# Designing a minibinder against a Liquorilactobacillus hordei phage protein

A lone phenylalanine, set in a helix among leucines, asparagines and glutamates, was the most distinctive residue of the site. The target was a phage protein from Liquorilactobacillus hordei, or possibly one domain of it.

Target sequence: MTQNKLTDLNNHLFAELERLGDEGLAGAELAEEINRADAISNIASNVVENANLALKAAIAYDKREGADMRLPGMLETTQDSDSK

Starting binder, 82 residues: DDDDDDDDDARRRRRARRIKRTIERLLRHPGSRSPAERQKLGILYQLIELRDELAEMLELAASSGGSSRVRRVVIELFFDPQ

Predicted complex (target, then binder):
């Protein structure tokens, strides 16, 4: 029952790929689907860009902090590294 | 058999790659295509690239699964409806 914001977006993108690629689309129907696909693409691009930045920042921050040195004397806060 | 859990996803990825390469070829040869057909191909290409980027983010998150900070961000991005 988990909702996936980006996974749901991915499913919408694939569904739009299938609709826009339908060989039966022509004339006004094609123009409408192009407009819908363009709008979906613009929104999706912003969402994906924001998510990518957040993920890359978290990874970079984690690598810099973990690879160099931990803060002195802070080891007691890390004893929950694996939860059984 | 090492992993057999994503046959449908693998098939969809191969299809998307074929479509993407076909669209790239068609976009390099705009020739007699109508403006609407070229716009359609461009948007299809964009949608496939966005899907590929999402898949790469999931792969990156999985390879970084030992970090609780990265895992938390993945949860917020992919699984947080509220």
């Amino acid at each position: 029952m988990t909702q996936n914001k980006l996974t749901d977006l991915n499913n919408h993108l694939f569904a739009e790929l299938e609709r826009l690629g339908d060989e039966g689309l022509a004339g006004a129907e094609l123009a409408e689907e192009i407009n819908r696909a363009d709008a979906i693409s613009n929104i999706a691009s912003n969402v994906v860009e924001n998510a990518n930045l957040a993920l890359k920042a978290a990874i970079a921050y984690d690598k810099r902090e973990g690879a160099d040195m931990r803060l002195p004397g802070m080891l007691e806060t890390t004893q929950d590294s694996d939860s059984k | 058999d090492d992993d057999d859990d994503d046959d449908d996803d693998a098939r969809r990825r191969r299809r998307a790659r074929r479509i993407k390469r076909t669209i790239e070829r068609l976009l390099r040869h705009p020739g007699s295509r109508s403006p609407a057909e070229r716009q359609k191909l461009g948007i299809l290409y964009q949608l496939i690239e966005l899907r590929d980027e999402l898949a790469e983010m999931l792969e990156l998150a999985a390879s970084s699964g030992g970090s609780s900070r990265v895992r938390r961000v993945v949860i917020e991005l992919f699984f947080d409806p509220q």

All structures and binding effects were predicted by computer, and none was measured. Each trial was compared with the parent, the best design up to that point. The first parent could not be placed reliably on the target.

## The binder's helices

Trial 1 combined L54H in the binder's second helix with F78E in its third, and the predicted effect was negative. Both edits replaced hydrophobic side chains with polar ones, but with no dependable model of either complex, contacts could not explain the loss.

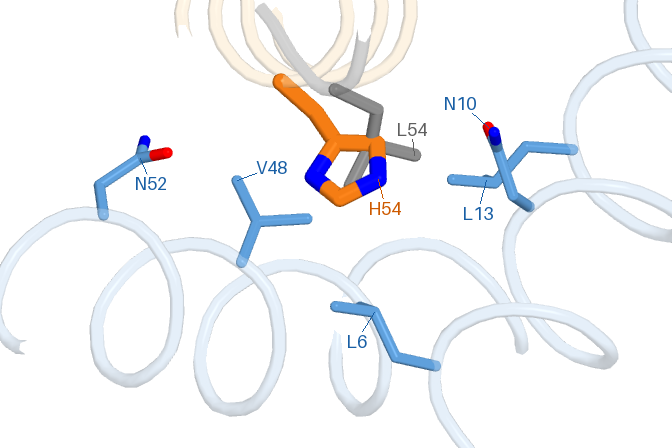
L54H near target Leu6, Asn10 and Val48, with the old side chain gray, the new one orange and target residues blue. Throughout, dashed lines are the polar contacts of just the one model drawn; only those that persist from model to model count as bonds in the text.

Trial 2 paired R12K in the first helix with E53V in the second and came out about level. In this variant's model, Lys12 grazed target Phe14 and Val53 lay against target Val48. Those contacts brought no advantage, so the parent stayed.

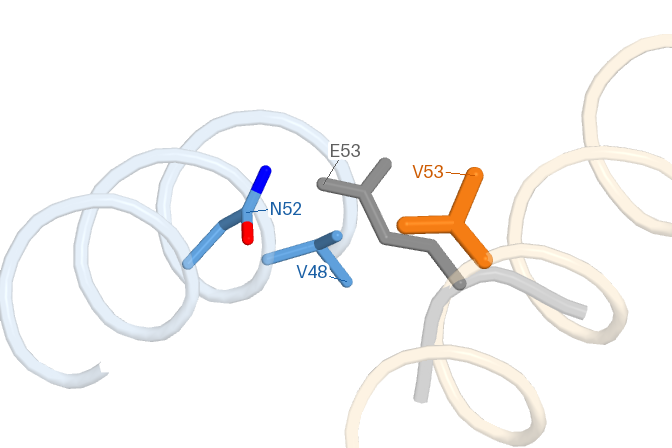
E53V beside target Val48 and Asn52.

In trial 3, L47R in the second helix and E76D in the third gave a design inferior by the score. One edit put a charge in place of a leucine and the other shortened an acid. The placement remained uncertain, and neither could be singled out.

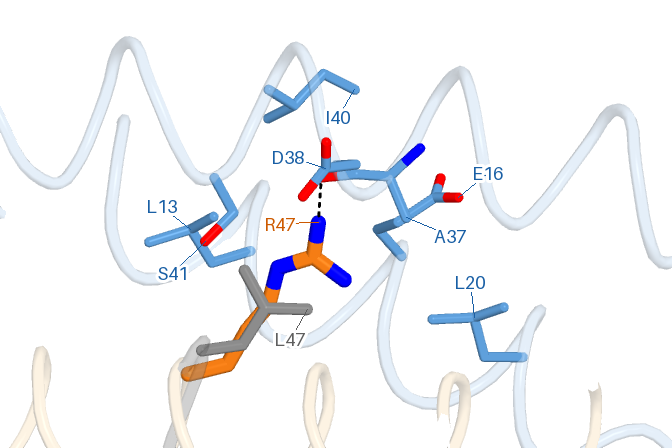
L47R among target Leu13, Glu16, Leu20 and Ser41.

L60V, in trial 4, made no real difference. The smaller, branched side chain in the second helix left the binding mode unresolved.

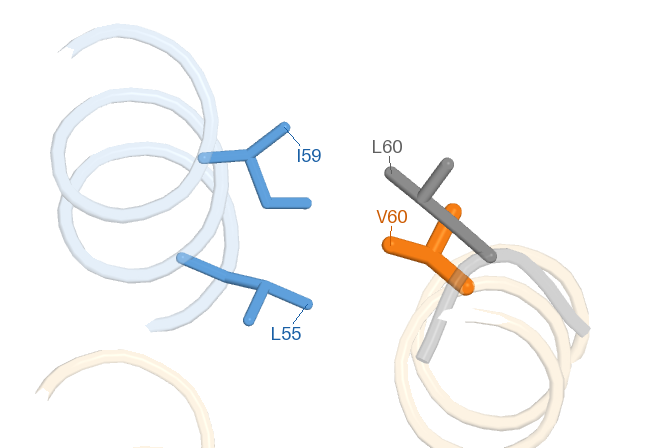
L60V near target Leu55 and Ile59.

Trial 5 made R69K in the third helix and D80F in the loop after it, with a neutral predicted effect. Exchanging one base for another and an acid for an aromatic ring produced no trustworthy interface.

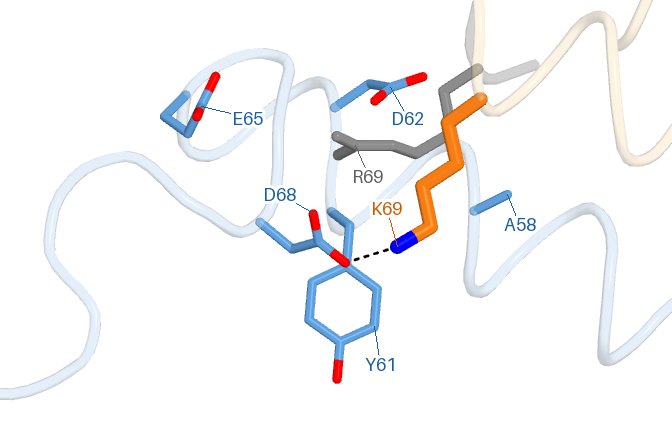
R69K near target Tyr61, Asp62 and Glu65.

The score was likewise little moved by R15N in trial 6. This removed a positive charge from the first helix, and the binder still had no settled position.

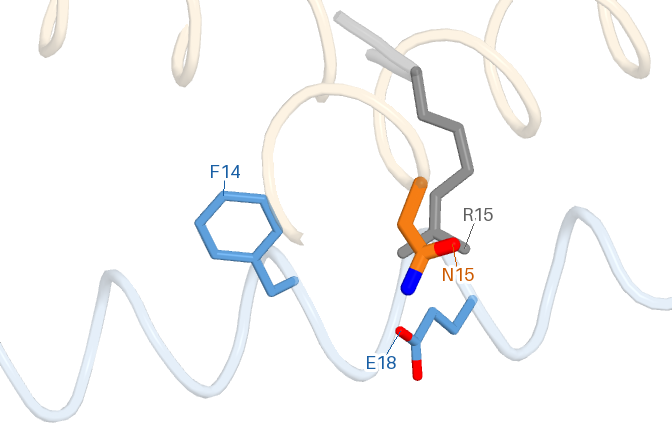
R15N beside target Phe14 and Glu18.

Trial 7 joined R51K to L54H, both in the second helix, and the predicted effect was negative. No reliable contacts were available. Both trials containing His54 had lost ground, hinting that leucine suited that position better, though the edit was never tested alone.

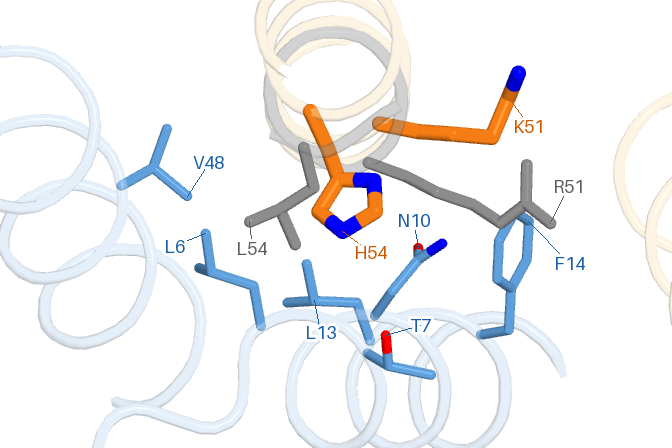
L54H and R51K near target Leu6, Asn10, Leu13 and Phe14.

With L60A and F79Y, trial 8 roughly matched the parent. Trimming a second-helix leucine and adding a hydroxyl to a third-helix ring left the complex ill defined.

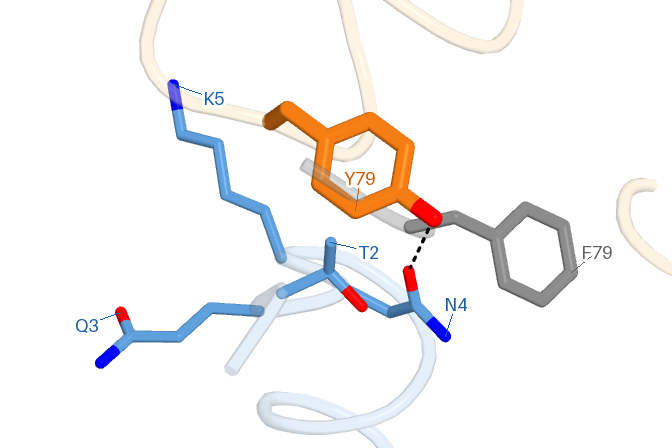
F79Y near target Gln3, Asn4 and Lys5, with the old binder laid onto the new pose.

Trial 9 tried M57I, to no appreciable effect. The second-helix position stayed hydrophobic, and the binder's placement stayed in doubt.

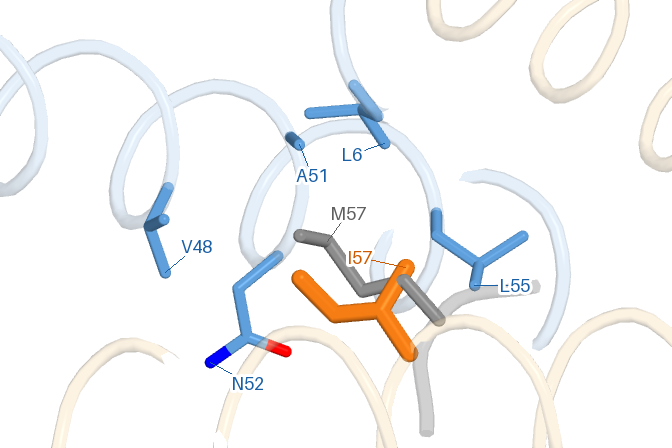
M57I near target Ala51, Asn52 and Leu55.

For R51H in trial 10, the predicted effect was neutral. A shorter polar ring in place of arginine did not settle the binder either, and the starting design remained the parent.

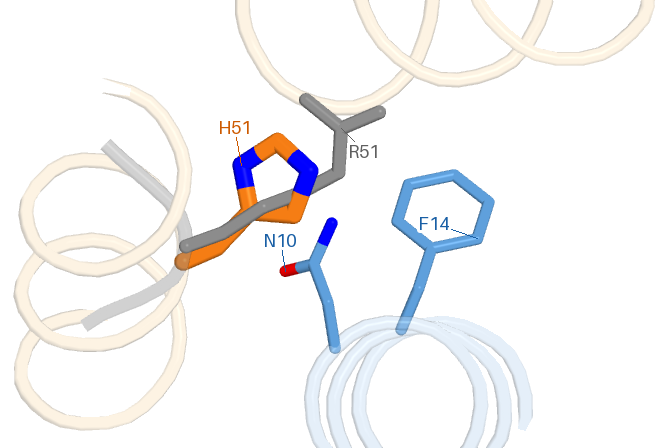
R51H beside target Asn10 and Phe14.

## Around the target loop at Asp22

Trial 11 brought together K40R in the second helix and E76D in the third, and the result was superior by the score. The binder now took a credible position. Arg40 hydrogen-bonded to the backbone of target Leu20 and Asp22 and rested against Leu20, Leu30 and Ile34, while binder Asp76 made no lasting contact.

Arginine offers more hydrogen-bond donors than lysine, which plausibly suited the backbone where a target helix gave way to a loop. The contacts pointed to Arg40, but no variant isolated it. Both edits were carried forward.

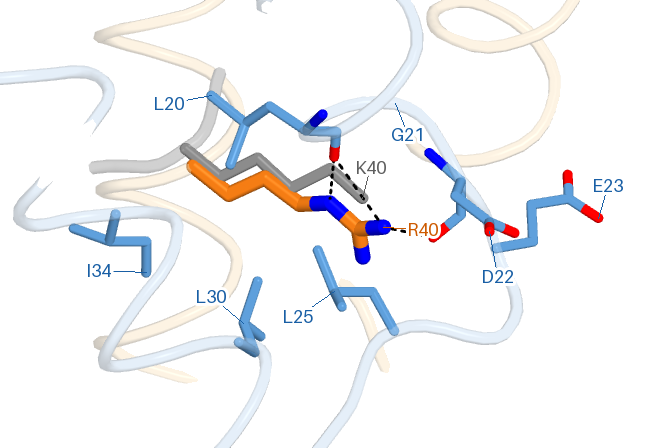
K40R with target Leu20, Asp22, Leu30 and Ile34.

In trial 12, the predicted effect of R25D with E37L was negative. In the parent, first-helix Arg25 had formed a salt bridge with target Glu23, and second-helix Glu37 had only brushed target Leu30. The variant lost its reliable placement. An acid facing Glu23 may have been repelled, although Leu37 could also have contributed.

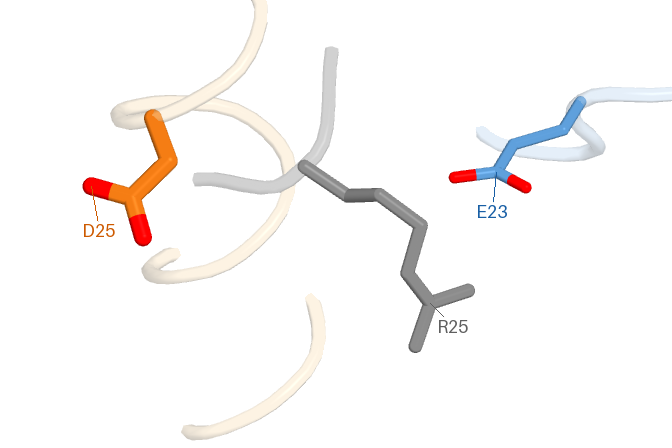
R25D near target Glu23, with the variant laid onto the earlier design's pose.

## The faces around target Phe14 and Asn52

Trial 13 made the single edit R51L, and the predicted effect was strongly positive. Of the target's residues, Arg51 had leaned only on Phe14, whereas Leu51 nestled against Asn10, Leu13 and Phe14. A compact hydrophobic side chain probably fitted this patch without the cost of burying a charge, which could also explain why lysine and histidine had not helped earlier.

Elsewhere, binder Arg12 and Glu53 gained hydrogen bonds to target Asn11 and Asn52, respectively, and Arg69 reached target Ala58. Binder Arg15 lost touch with target Phe14, as did Phe79 with target Asn4. This design became the parent.

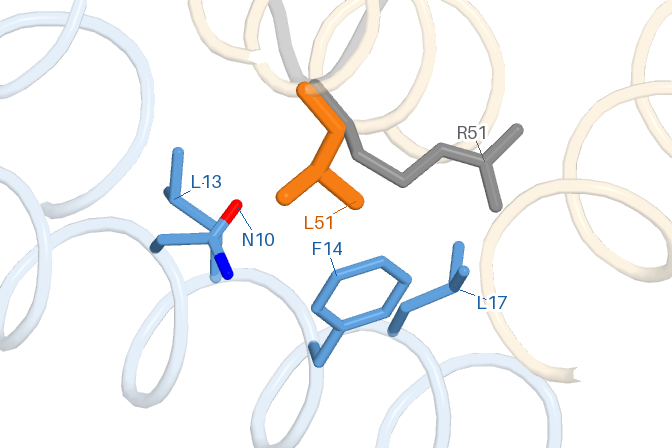
R51L against target Asn10, Leu13 and Phe14.

M57T, in trial 14, was inferior by the score. Met57 had spanned target Ala51, Asn52 and Leu55. The shorter threonine kept the first two and hydrogen-bonded to Asn52, but no longer reached Leu55. Binder Leu58 picked up target Leu6, while Gln46 lost its hydrogen bond to target Ser41, and Leu50 and Glu53 came away from target Val48. The new polar bond apparently did not repay the lost packing.

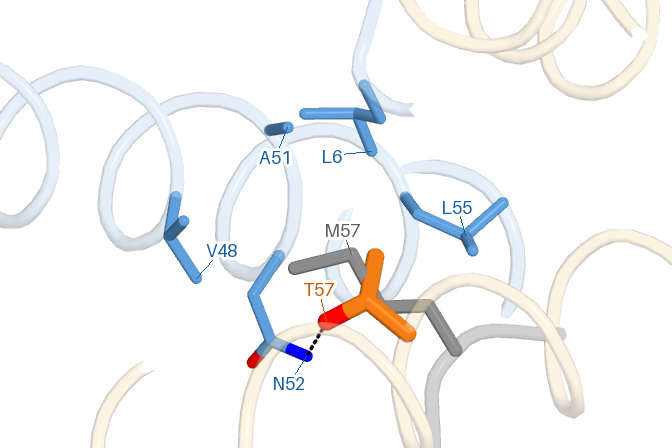
M57T with target Ala51, Asn52 and Leu55.

Trial 15 combined L51Y and L77M, with a strongly negative predicted effect. Tyr51 still met target Asn10 and Phe14 but missed Leu13. In the third helix, Met77 kept the leucine's backbone hydrogen bond to target Leu6 and its packing with Leu6 and Ala51, and added Leu55.

Binder Arg12 lost target Asn11 and Phe14, and Arg69 lost Ala58. New contacts from binder Arg15, Ile19 and Arg25 to target Phe14, Leu17 and Glu23, respectively, did not compensate. The bulky tyrosine seemed the likelier cause, since position 77 had given up no contacts.

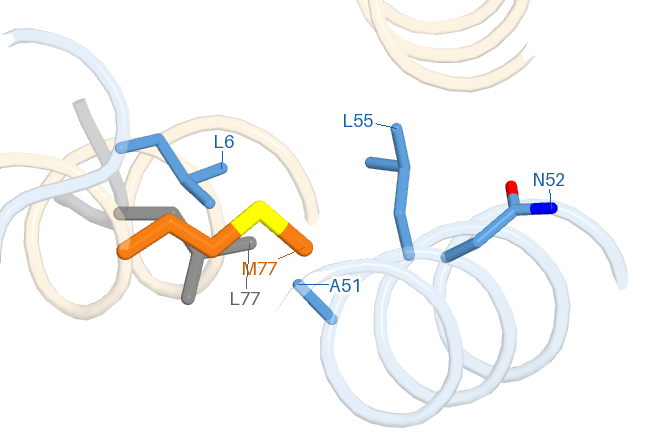
L77M with target Leu6, Ala51 and Leu55.

## Around target Leu17 and Leu6

Trial 16 introduced L47K and L77T and was far inferior by the score. Leu47 had lain against target Glu16, Leu17 and Ser41, but lysine retained only Ser41, to which it hydrogen-bonded. Thr77 lost the backbone bond to Leu6 and the packing with Leu6 and Ala51, merely skimming target Lys5 and Ala54. The whole binder sat differently, suggesting that one or both leucines had been hydrophobic anchors. Arginine at position 47 had also been part of a losing pair.

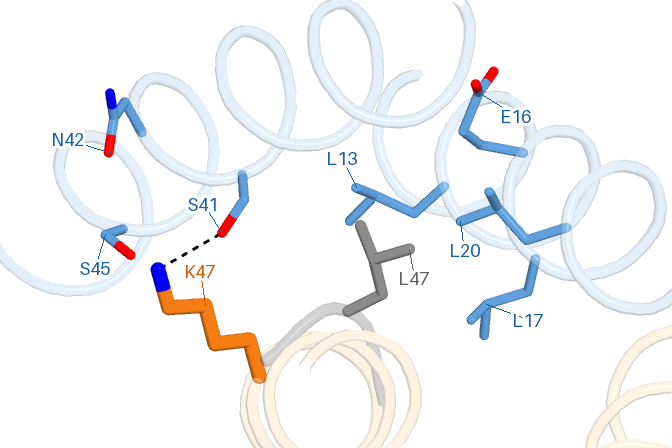
L47K near target Glu16, Leu17 and Ser41.

For L77M with F79Y in trial 17, the predicted effect was positive. Like the leucine, Met77 bonded to the backbone of target Leu6 and touched Leu6 and Ala51. Tyr79 lay against target Thr7, as the phenylalanine had. These unchanged contacts did not explain the gain, and neither edit could be credited alone. Both entered the parent, and the tolerance of Met77 strengthened the case against Tyr51 in trial 15.

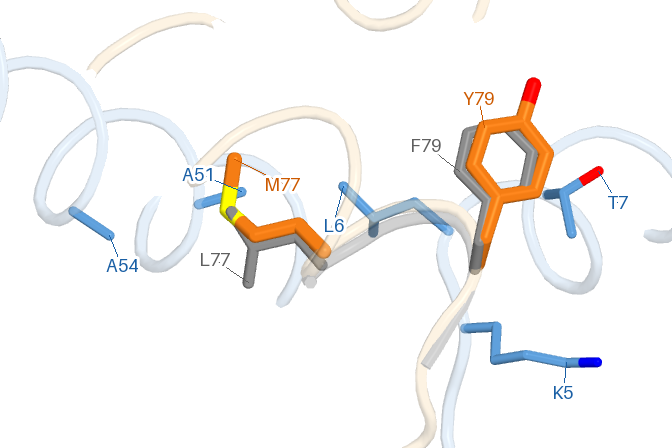
L77M and F79Y with target Leu6, Thr7 and Ala51.

## The target helix around Ala58

Trial 18 made V70I and V73F in the third helix, giving a design inferior by the score. Both side chains touched more of the target: position 70 added Asp62 to Ala58 and Ile59, and position 73 added Ala54 and Leu55 to Ala58. Binder Ile19 also gained target Leu17. However, binder Arg69 lost its packing with target Ala58, Tyr61 and Asp62, perhaps because the extra bulk pushed it away.

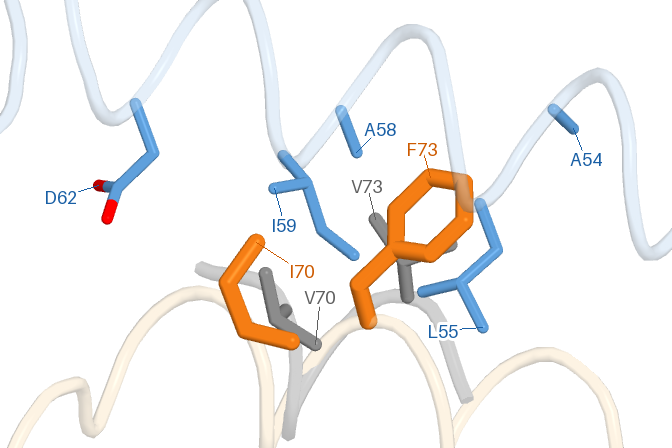
V70I and V73F along target Ala54, Leu55, Ala58, Ile59 and Asp62.

E53Q with V70I, in trial 19, was about even with the parent, which was retained. Gln53 preserved the glutamate's contact with target Val48 and its hydrogen bond to Asn52, so the charge seemed dispensable. Ile70 touched target Ile59 but not Ala58. Its apparent harmlessness here made Phe73 the more probable liability in trial 18.

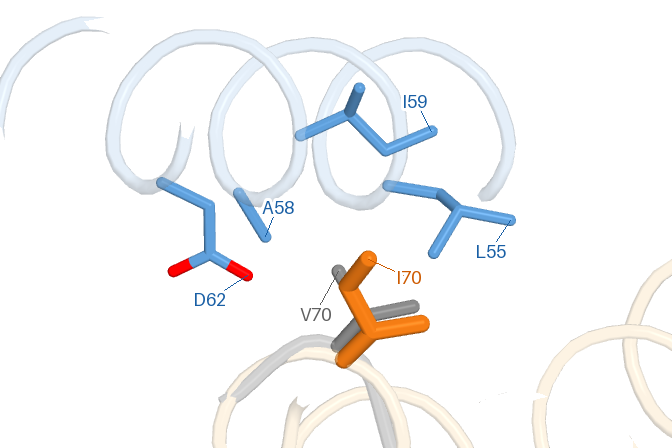
V70I near target Ala58 and Ile59.

## What the target wanted from a binder

The best design came from trial 17 and carried K40R, R51L, E76D, L77M and F79Y. It was far superior to the start by the score, and its interface was predicted with confidence.

Final sequence: DDDDDDDDDARRRRRARRIKRTIERLLRHPGSRSPAERQRLGILYQLIELLDELAEMLELAASSGGSSRVRRVVIDMFYDPQ

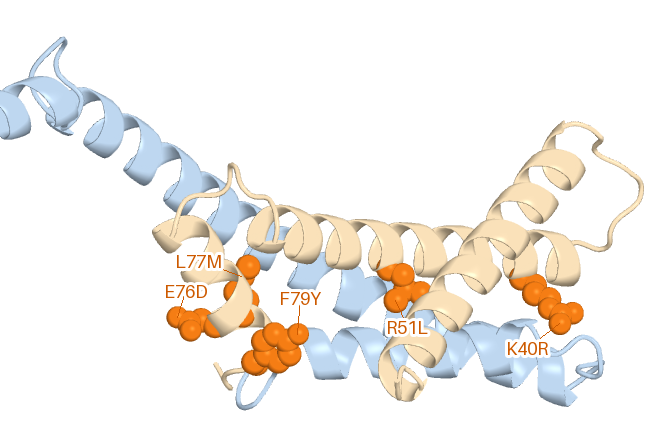
The whole final complex, with the target pale blue, the binder pale orange and side chains that differ from the start as orange spheres.

The predictions favored a hydrophobic stripe along the binder's second helix. Its best-supported member was Leu51, against target Asn10, Leu13 and Phe14. Binder Ile43, Leu44, Leu47 and Ile48 covered the region of target Leu17 and Leu20, while Leu50 and Leu54 met Val48. Position 57 did better with methionine than with the short, polar threonine.

In the third helix, the models favored valine-sized bulk at position 73 opposite target Ala58, valine or isoleucine at 70, and methionine or leucine at 77. Binder Met77, Phe78 and Gln82 made backbone hydrogen bonds to target Leu6, Thr7 and Asn4, respectively, with Tyr79 resting on Thr7.

Arginines lined the edges of the modelled interface. Binder Arg40 bonded to the backbone of target Leu20 and Asp22, Arg12 bonded to Asn11, and Arg15 and Arg69 formed salt bridges with Glu18 and Asp62. Position 53 accepted glutamate or glutamine opposite target Asn52.

The predictions disfavored arginine at binder position 51 and threonine at 57. On the weaker evidence of paired edits, they also argued against charged or polar residues at 47, 54, 77 and 78, large rings at 51 and 73, and an acid at 25 facing target Glu23.